Nanobody design against CutA1

Target, the CutA1 divalent ion tolerance protein from Actinomycetes: MCQVSDYVQVSTAAPSRDVAVELAQQAVGRRLAAGAQIVGPVTSVFWHLGEQGVGEEWQVLLYTTLARYPDLEACLHQAHPWTSPQVTAVPVVKGATGYLNWVSRTVDDA

Starting nanobody, numbered sequentially along its chain: QVQLVESGGGLVQPGRSLRLSCAASGYDDEILAMAWYRQAPGKQRELVASIYLSGTTNYADSVKGRFTISRDNGKNTVYLQMNSLKPEDTAVYYCNVIGDSYWGQGTQVTVSS

Predicted complex (target, then binder):
Amino acid sequence: MCQVSDYVQVSTAAPSRDVAVELAQQAVGRRLAAGAQIVGPVTSVFWHLGEQGVGEEWQVLLYTTLARYPDLEACLHQAHPWTSPQVTAVPVVKGATGYLNWVSRTVDDA
Amino acid sequence: QVQLVESGGGLVQPGRSLRLSCAASGYDDEILAMAWYRQAPGKQRELVASIYLSGTTNYADSVKGRFTISRDNGKNTVYLQMNSLKPEDTAVYYCNVIGDSYWGQGTQVTVSS
Repeated sequence: MCQVSDYVQVSTAAPSRDVAVELAQQAVGRRLAAGAQIVGPVTSVFWHLGEQGVGEEWQVLLYTTLARYPDLEACLHQAHPWTSPQVTAVPVVKGATGYLNWVSRTVDDA
Repeated sequence: QVQLVESGGGLVQPGRSLRLSCAASGYDDEILAMAWYRQAPGKQRELVASIYLSGTTNYADSVKGRFTISRDNGKNTVYLQMNSLKPEDTAVYYCNVIGDSYWGQGTQVTVSS
């Protein structure tokens, strides 16, 4: 039975591909996310201290359960070099049952 | 019980170099990542460079090619080699263990003629 409301895609942004890999490896290695994908470079347009900036970032997409999200967020904050990094989650509305079961099994404590 | 001691700052002319050091002590576990931040008067503290235990480094665009971060994992020490210094590099420089809330007093770098 699919439990799509119990799953989230989490995203954070990193200043380089190698930092994005570090964040993904910390999250997945601690079984706080079942897997991660790194997308980049992406162009980031932002406000900083009243000035509009443009730069490059790497987006980290992480898949986990809603139950594990608080621990994943803490892990990302503890490893992220920025003081207030983006860490956001969106619900997985639907997903293939085999994939979602794999996510649950992977992030459940052994 | 934890301590971060920055050193190596000073007053230098534009175009010169400085090497900053930071010794971390009181940490029970191996330190995953360390970074240098800087804060100029009237500005927010900004990330300058970071280095992970894996050797992965990252630099702010404003210092790429001029600054080099390195670490001695055996001594929990991180360094910042600052070449081709510019007046806009003037700031108090802080090291930090990424994810930790403790900050030392920093070391002043002043680049002026």

The site on CutA1 comprised helical residues from Asp18 to Arg30 and His77 to Ala79, with loop residues Pro15, His80 to Thr83, and Pro85. All structures and binding changes were computed, and none was checked by experiment. The starting nanobody, which could not be placed reliably on the target, was the first lead. Each mutant was made from and compared with the current lead. Mutations always refer to the nanobody.

1. Leu32Val, Ser54Arg, Thr56Leu and Gly99Lys, spread across all three CDRs, were expected to hurt. Like its parent, the mutant had no dependable binding mode, so contacts offered no explanation.

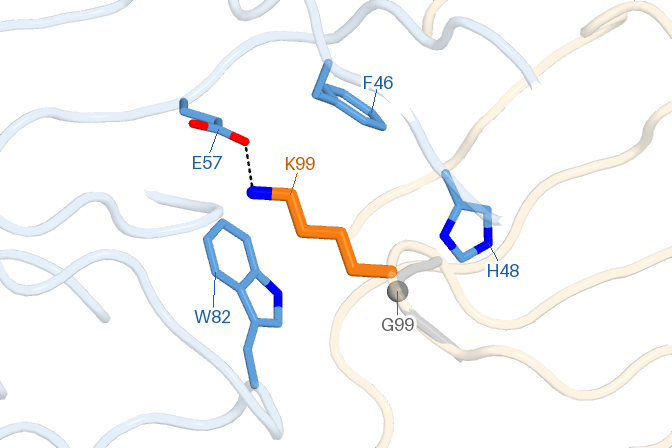
Gly99Lys near target Phe46, His48, Glu57 and Trp82, with the old binder overlaid on the new pose (old side chain gray, new orange, target blue). Here and below, any dashes link polar atoms that lie close in one sampled model; some don't hold up in repeat predictions, and the text doesn't count them.

2. Ser54His in CDR2 with Ile98His in CDR3 was expected to give a weaker binder. The placement stayed uncertain, leaving the cause unknown.

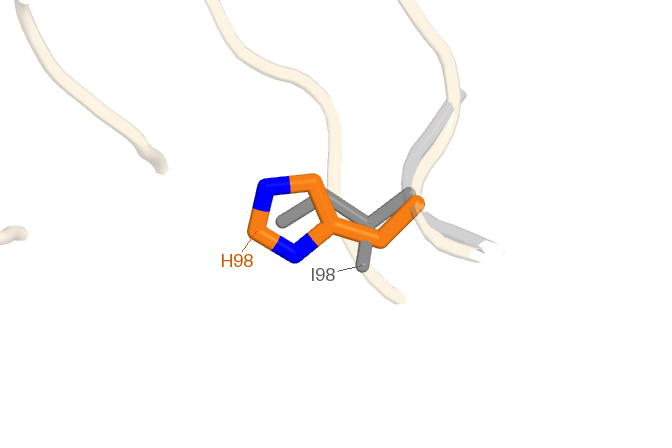
Ile98His, with the old binder overlaid on the new pose and no target residue close enough to draw.

3. Thr56Val and Ile98Gly were expected to hurt. Removing a hydroxyl in CDR2 and a side chain in CDR3 produced no settled interface to interpret.

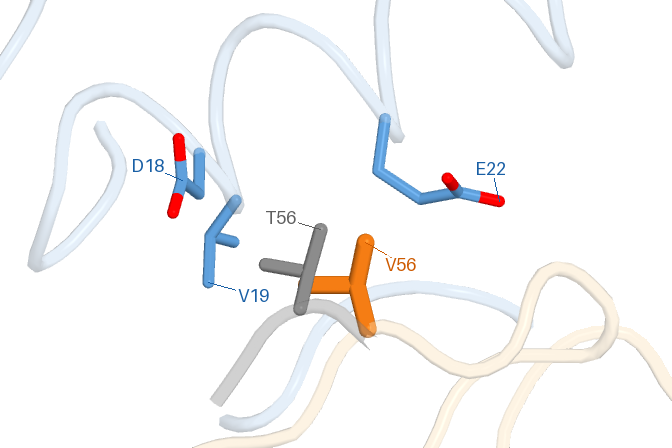
Thr56Val with target Asp18, Val19 and Glu22.

4. With Ser50His and Ile98Asn, the nanobody was expected to be a stronger binder. A defined interface emerged, with CDR2's His50 against target Pro81 and CDR3's Asn98 against target Gln78. A ring can rest on proline and an amide suits a polar neighbour, so either mutation may have contributed. This mutant became the current lead.

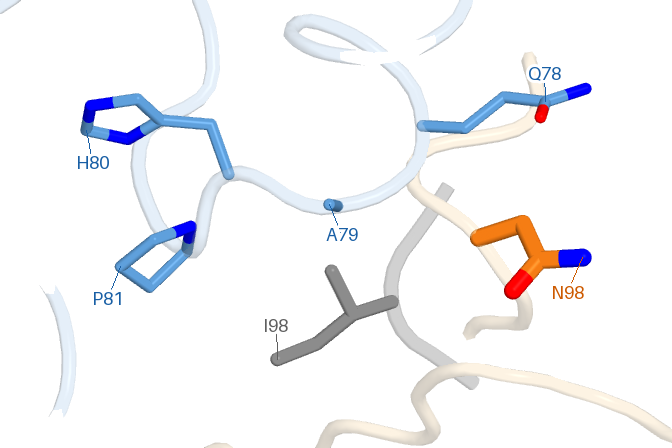
Ile98Asn with target Gln78, Ala79, His80 and Pro81.

5. Leu32Ser, His50Phe, Ser54Asn and Asn98Leu were expected to hurt badly. All four replaced interface residues: Leu32 had touched target Gln26 and Ala79, His50 had met Pro81, Ser54 had hydrogen-bonded to Glu22, and Asn98 had lain against Gln78. The mutant had no reliable placement, and blame could not be apportioned.

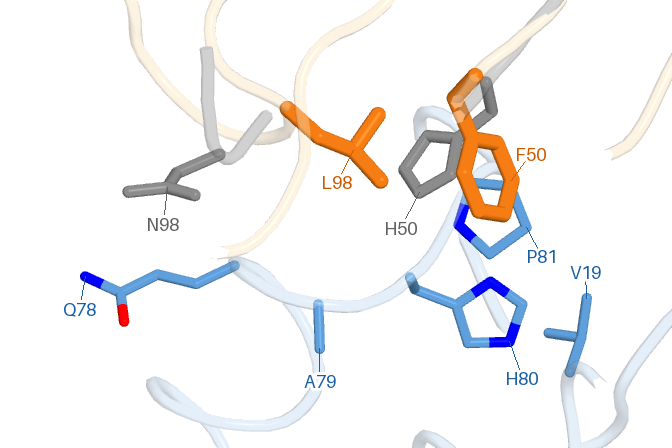
His50Phe and Asn98Leu overlaid on the earlier pose, with target Val19 and Gln78 to Pro81.

6. Thr56Val, Asn58Tyr, Gly99Lys and Ser101Glu were expected to help greatly. In CDR2, Val56 kept threonine's contact with target Asp18 and added the nonpolar Val19. Asn58 had reached only target Pro15, whereas the larger Tyr58 also covered Pro81 and Trp82 and hydrogen-bonded to the latter. In CDR3, Gly99 had merely grazed target His77 and Gln78. Lys99 packed against both and Thr83, and hydrogen-bonded to the backbone of His77, His80 and Trp82, plausibly because carbonyls exposed at a helix end welcome a positive donor. Glu101 and the unchanged Asp100 gained hydrogen bonds to target Gln78 and His77, respectively. Gly99Lys and Thr56Val had both appeared in weaker mutants, suggesting that context mattered. All four were carried into the new lead.

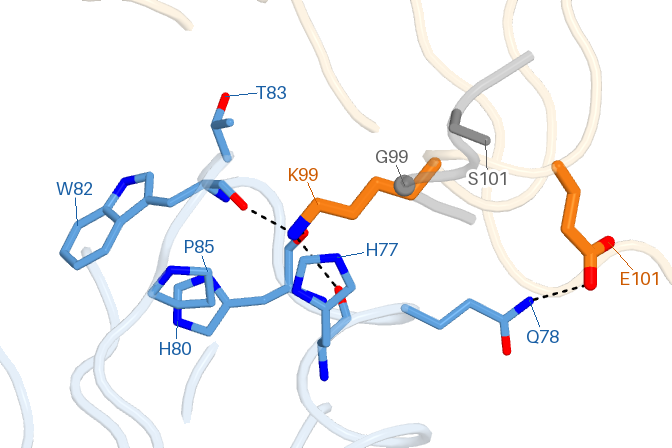
Gly99Lys and Ser101Glu with target His77, Gln78, His80, Trp82, Thr83 and Pro85.

7. Ala33Leu with Asp100Glu was expected to make a much weaker binder. Leu33 in CDR1 reached target Ala79, where alanine had made no lasting contact, and Asn98 gained a backbone hydrogen bond to target Gln78. However, Glu100 lost aspartate's bond to target His77, Lys99 stopped packing against His77 and Thr83, and Glu101 released Gln78. The added bulk may have shifted CDR3.

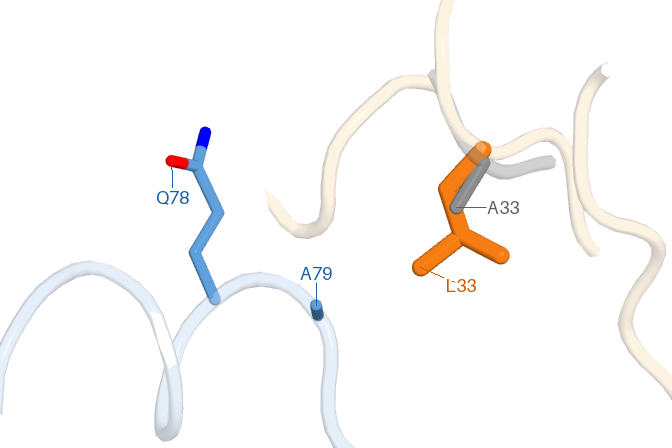
Ala33Leu with target Gln78 and Ala79.

8. Tyr52Arg and Tyr58Val were expected to hurt severely. Tyr52 had lain against target Val19, Glu22 and Ala79 and hydrogen-bonded to the Ala79 backbone, while Tyr58 had covered both prolines and Trp82. Without the two CDR2 rings, no credible pose remained, perhaps because neither replacement could cover the same surface.

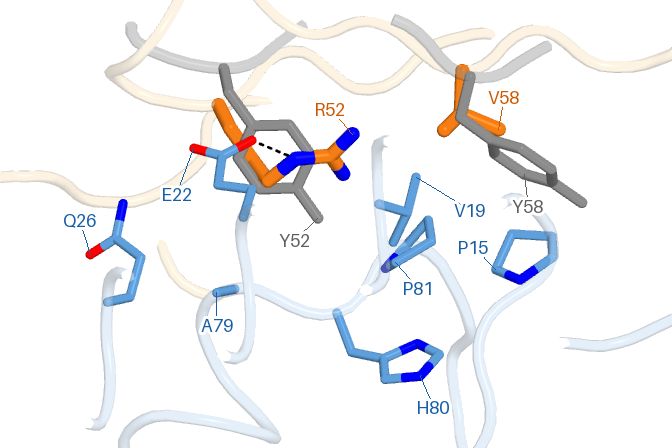
Tyr52Arg and Tyr58Val with target Pro15, Val19, Glu22, Gln26 and Ala79 to Pro81.

9. A far weaker binder was expected from Asp28Thr, His50Ser, Tyr58Asn and Lys99Arg. Asp28 had no stable contact to lose, but the reversions at 50 and 58 removed two rings from target Pro81. Arginine kept Lys99's charge, though its broad tip might fit the target backbone differently. The placement became uncertain, so these explanations remained tentative.

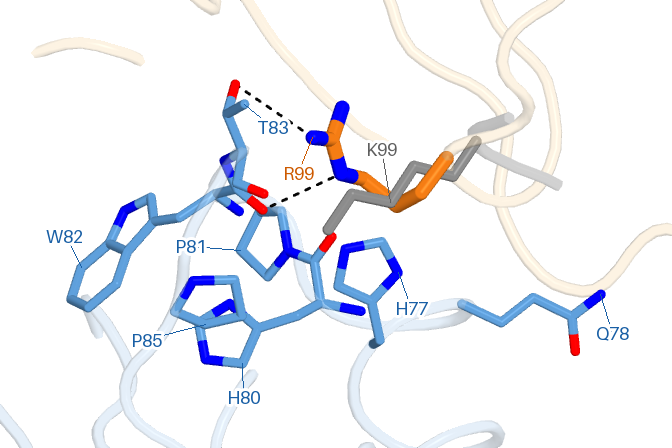
Lys99Arg with target His77, Gln78, His80 to Thr83, and Pro85.

10. His50Ser with Asp100Glu was expected to hurt considerably. The short Ser50 hardly reached target Pro81, where histidine had packed. Glu100 traded the hydrogen bond to target His77 for a glancing contact with Gln78, and Glu101 lost its bond to Gln78. Poorer coverage of the proline was a plausible contributor.

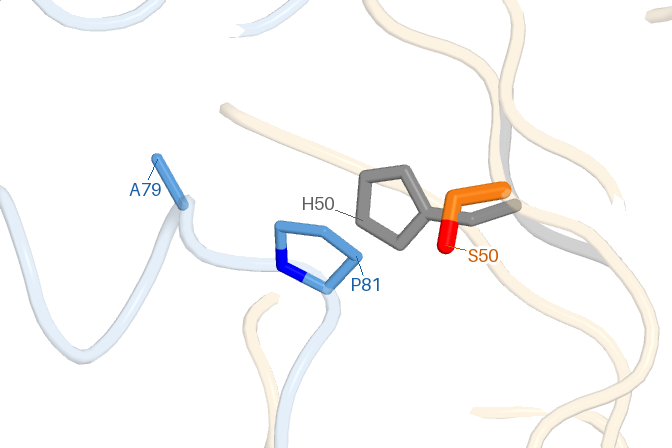
His50Ser with target Ala79 and Pro81.

11. Val56Asp and Tyr58Trp were expected to yield a much weaker binder, and the pose was no longer dependable. Val56 had sat on target Asp18 and Val19, where a carboxylate would probably meet repulsion. Tryptophan stayed aromatic but lacked the hydroxyl of Tyr58, which may have supplied the bond to target Trp82.

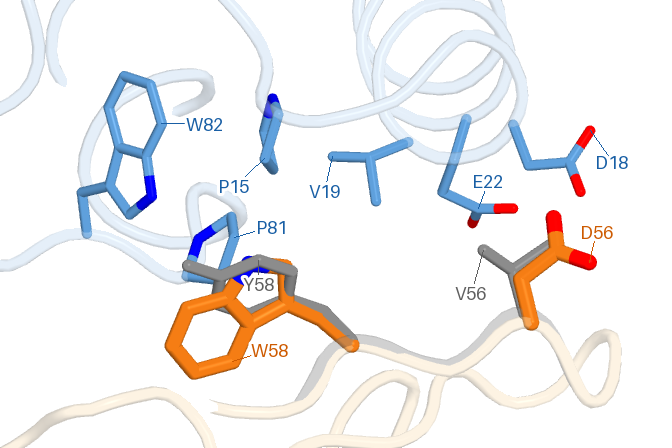
Tyr58Trp and Val56Asp overlaid on the earlier pose, with target Pro15, Asp18, Val19, Glu22, Pro81 and Trp82.

12. Tyr52Leu and Glu101Met were expected to make little difference. Leu52 kept tyrosine's packing against target Val19, Glu22 and Ala79, and His50 took over hydrogen bonding to the Ala79 backbone. Met101 touched target Gln78 without glutamate's hydrogen bond. Lys99 lost target Thr83, while Leu32 and Ala33 gained target Cys75 and Ala79, respectively. Gains and losses apparently balanced, and the current lead stayed.

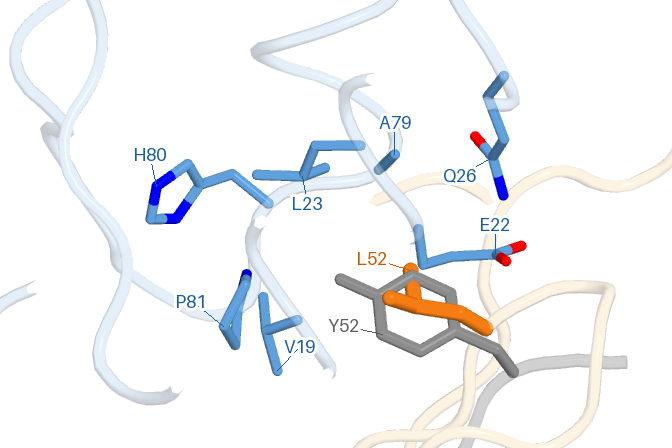
Tyr52Leu with target Val19, Glu22, Leu23, Gln26 and Ala79 to Pro81.

13. Tyr52Ile with Asn98Leu was expected to hurt greatly, leaving no reliable binding mode. Since leucine had been tolerated at 52, losing the ring seemed an insufficient explanation. Isoleucine's branching near the backbone may have fitted poorly, or Leu98 may have suited the polar target Gln78 less than asparagine had.

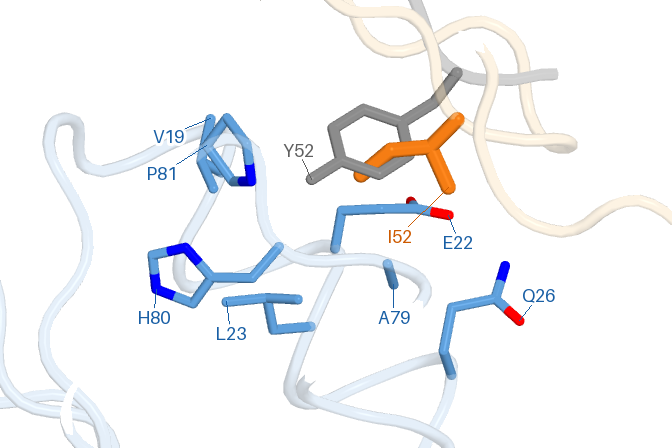
Tyr52Ile with target Val19, Glu22, Leu23, Gln26 and Ala79 to Pro81.

14. Tyr52Lys and Thr57Trp were expected to produce a far weaker binder. Lysine put a charge where tyrosine had met the nonpolar target Val19 and Ala79, and tryptophan added bulk where threonine had only brushed Val19. Either might explain why the mutant could not be placed with confidence.

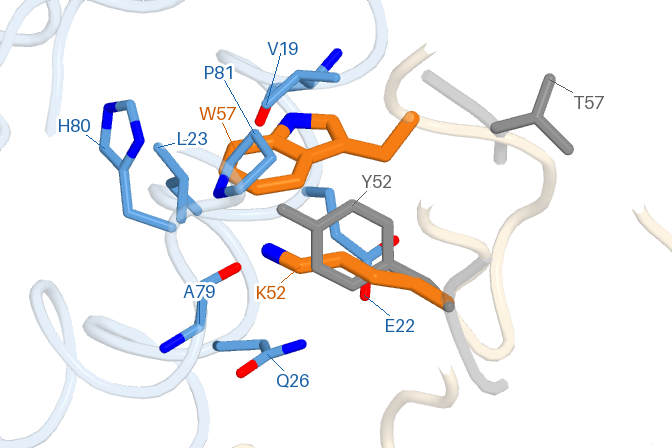
Tyr52Lys and Thr57Trp overlaid on the earlier pose, with target Val19, Glu22, Leu23, Gln26 and Ala79 to Pro81.

15. Tyr58Met with Lys99Asn was expected to hurt substantially. Met58 kept both target prolines and reached Val19, but lost all contact with Trp82. Asn99 preserved the hydrogen bonds to the target backbone while giving up Thr83 and the positive charge. Val56 left target Val19, and Asp100 and Glu101 lost their hydrogen bonds. Retaining the backbone bonds at 99 was evidently not enough.

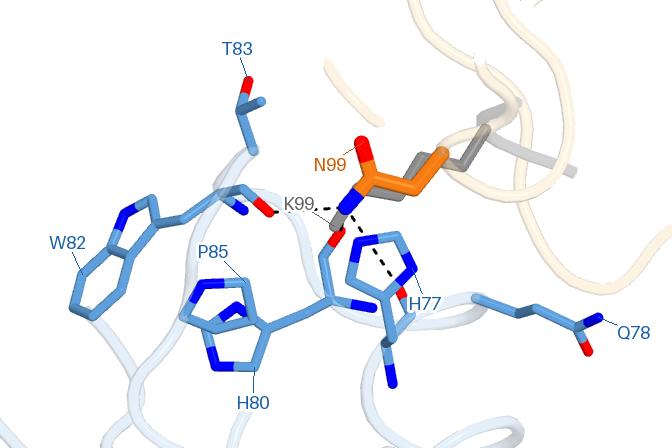
Lys99Asn with target His77, Gln78, His80, Trp82, Thr83 and Pro85.

16. His50Trp with Asp100Glu was expected to give a stronger binder. Histidine had packed only against target Pro81, whereas the broader indole spanned Ala79, His80 and Pro81. Val56 gained target Glu22, and Asn98 a backbone hydrogen bond to Gln78. Glu100 lost the bond to target His77 and only skimmed Gln78, while Tyr52, Lys99 and Glu101 lost, respectively, packing with Ala79, packing with Thr83 and the bond to Gln78. Mutant 10 differed only in having serine at 50, so tryptophan was clearly the preferred residue of the two. Both mutations were kept.

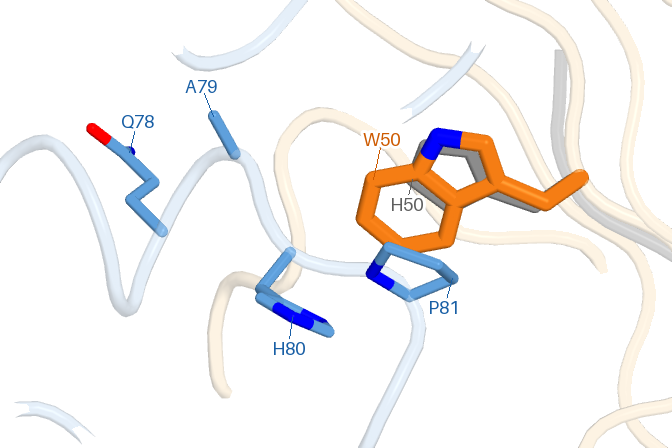
His50Trp with target Gln78 to Pro81.

Mutant 16 was the best design overall, with a confidently modelled interface and far stronger predicted binding than the start. It carried Ser50Trp, Thr56Val, Asn58Tyr, Ile98Asn, Gly99Lys, Asp100Glu and Ser101Glu.

Final nanobody: QVQLVESGGGLVQPGRSLRLSCAASGYDDEILAMAWYRQAPGKQRELVAWIYLSGVTYYADSVKGRFTISRDNGKNTVYLQMNSLKPEDTAVYYCNVNKEEYWGQGTQVTVSS

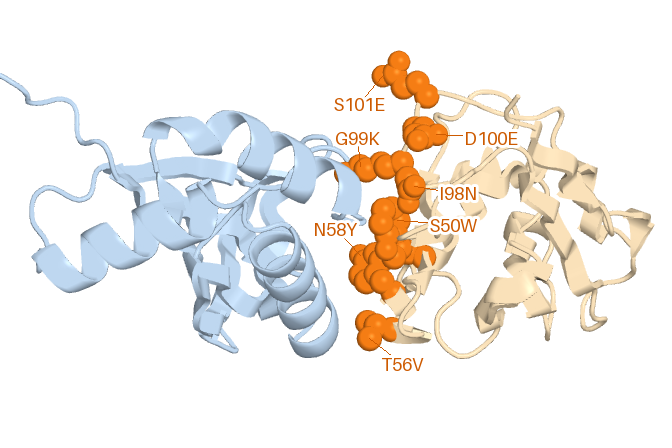
The final complex, with the target pale blue, the binder pale orange and side chains differing from the start as orange spheres.

The predictions favored a binder that covered target Ala79 to Trp82 with rings: tryptophan at 50 and tyrosine at 58, flanked by framework Leu47 on target Pro81. Along the target's Asp18 to Gln26 helix, they favored Leu32, tyrosine or leucine at 52, a hydrogen-bonding Ser54 and a small nonpolar Val56. In CDR3, they favored Asn98 beside target Gln78 and Lys99 at the backbone of His77, His80 and Trp82, while the side-chain hydrogen bonds at 100 and 101 appeared dispensable. They disfavored mutants with serine at 50, positive charge or isoleucine at 52, an acid at 56, extra bulk at 33 or 57, leucine at 98, or a replacement for Tyr58 or Lys99, although these changes were always tested alongside others.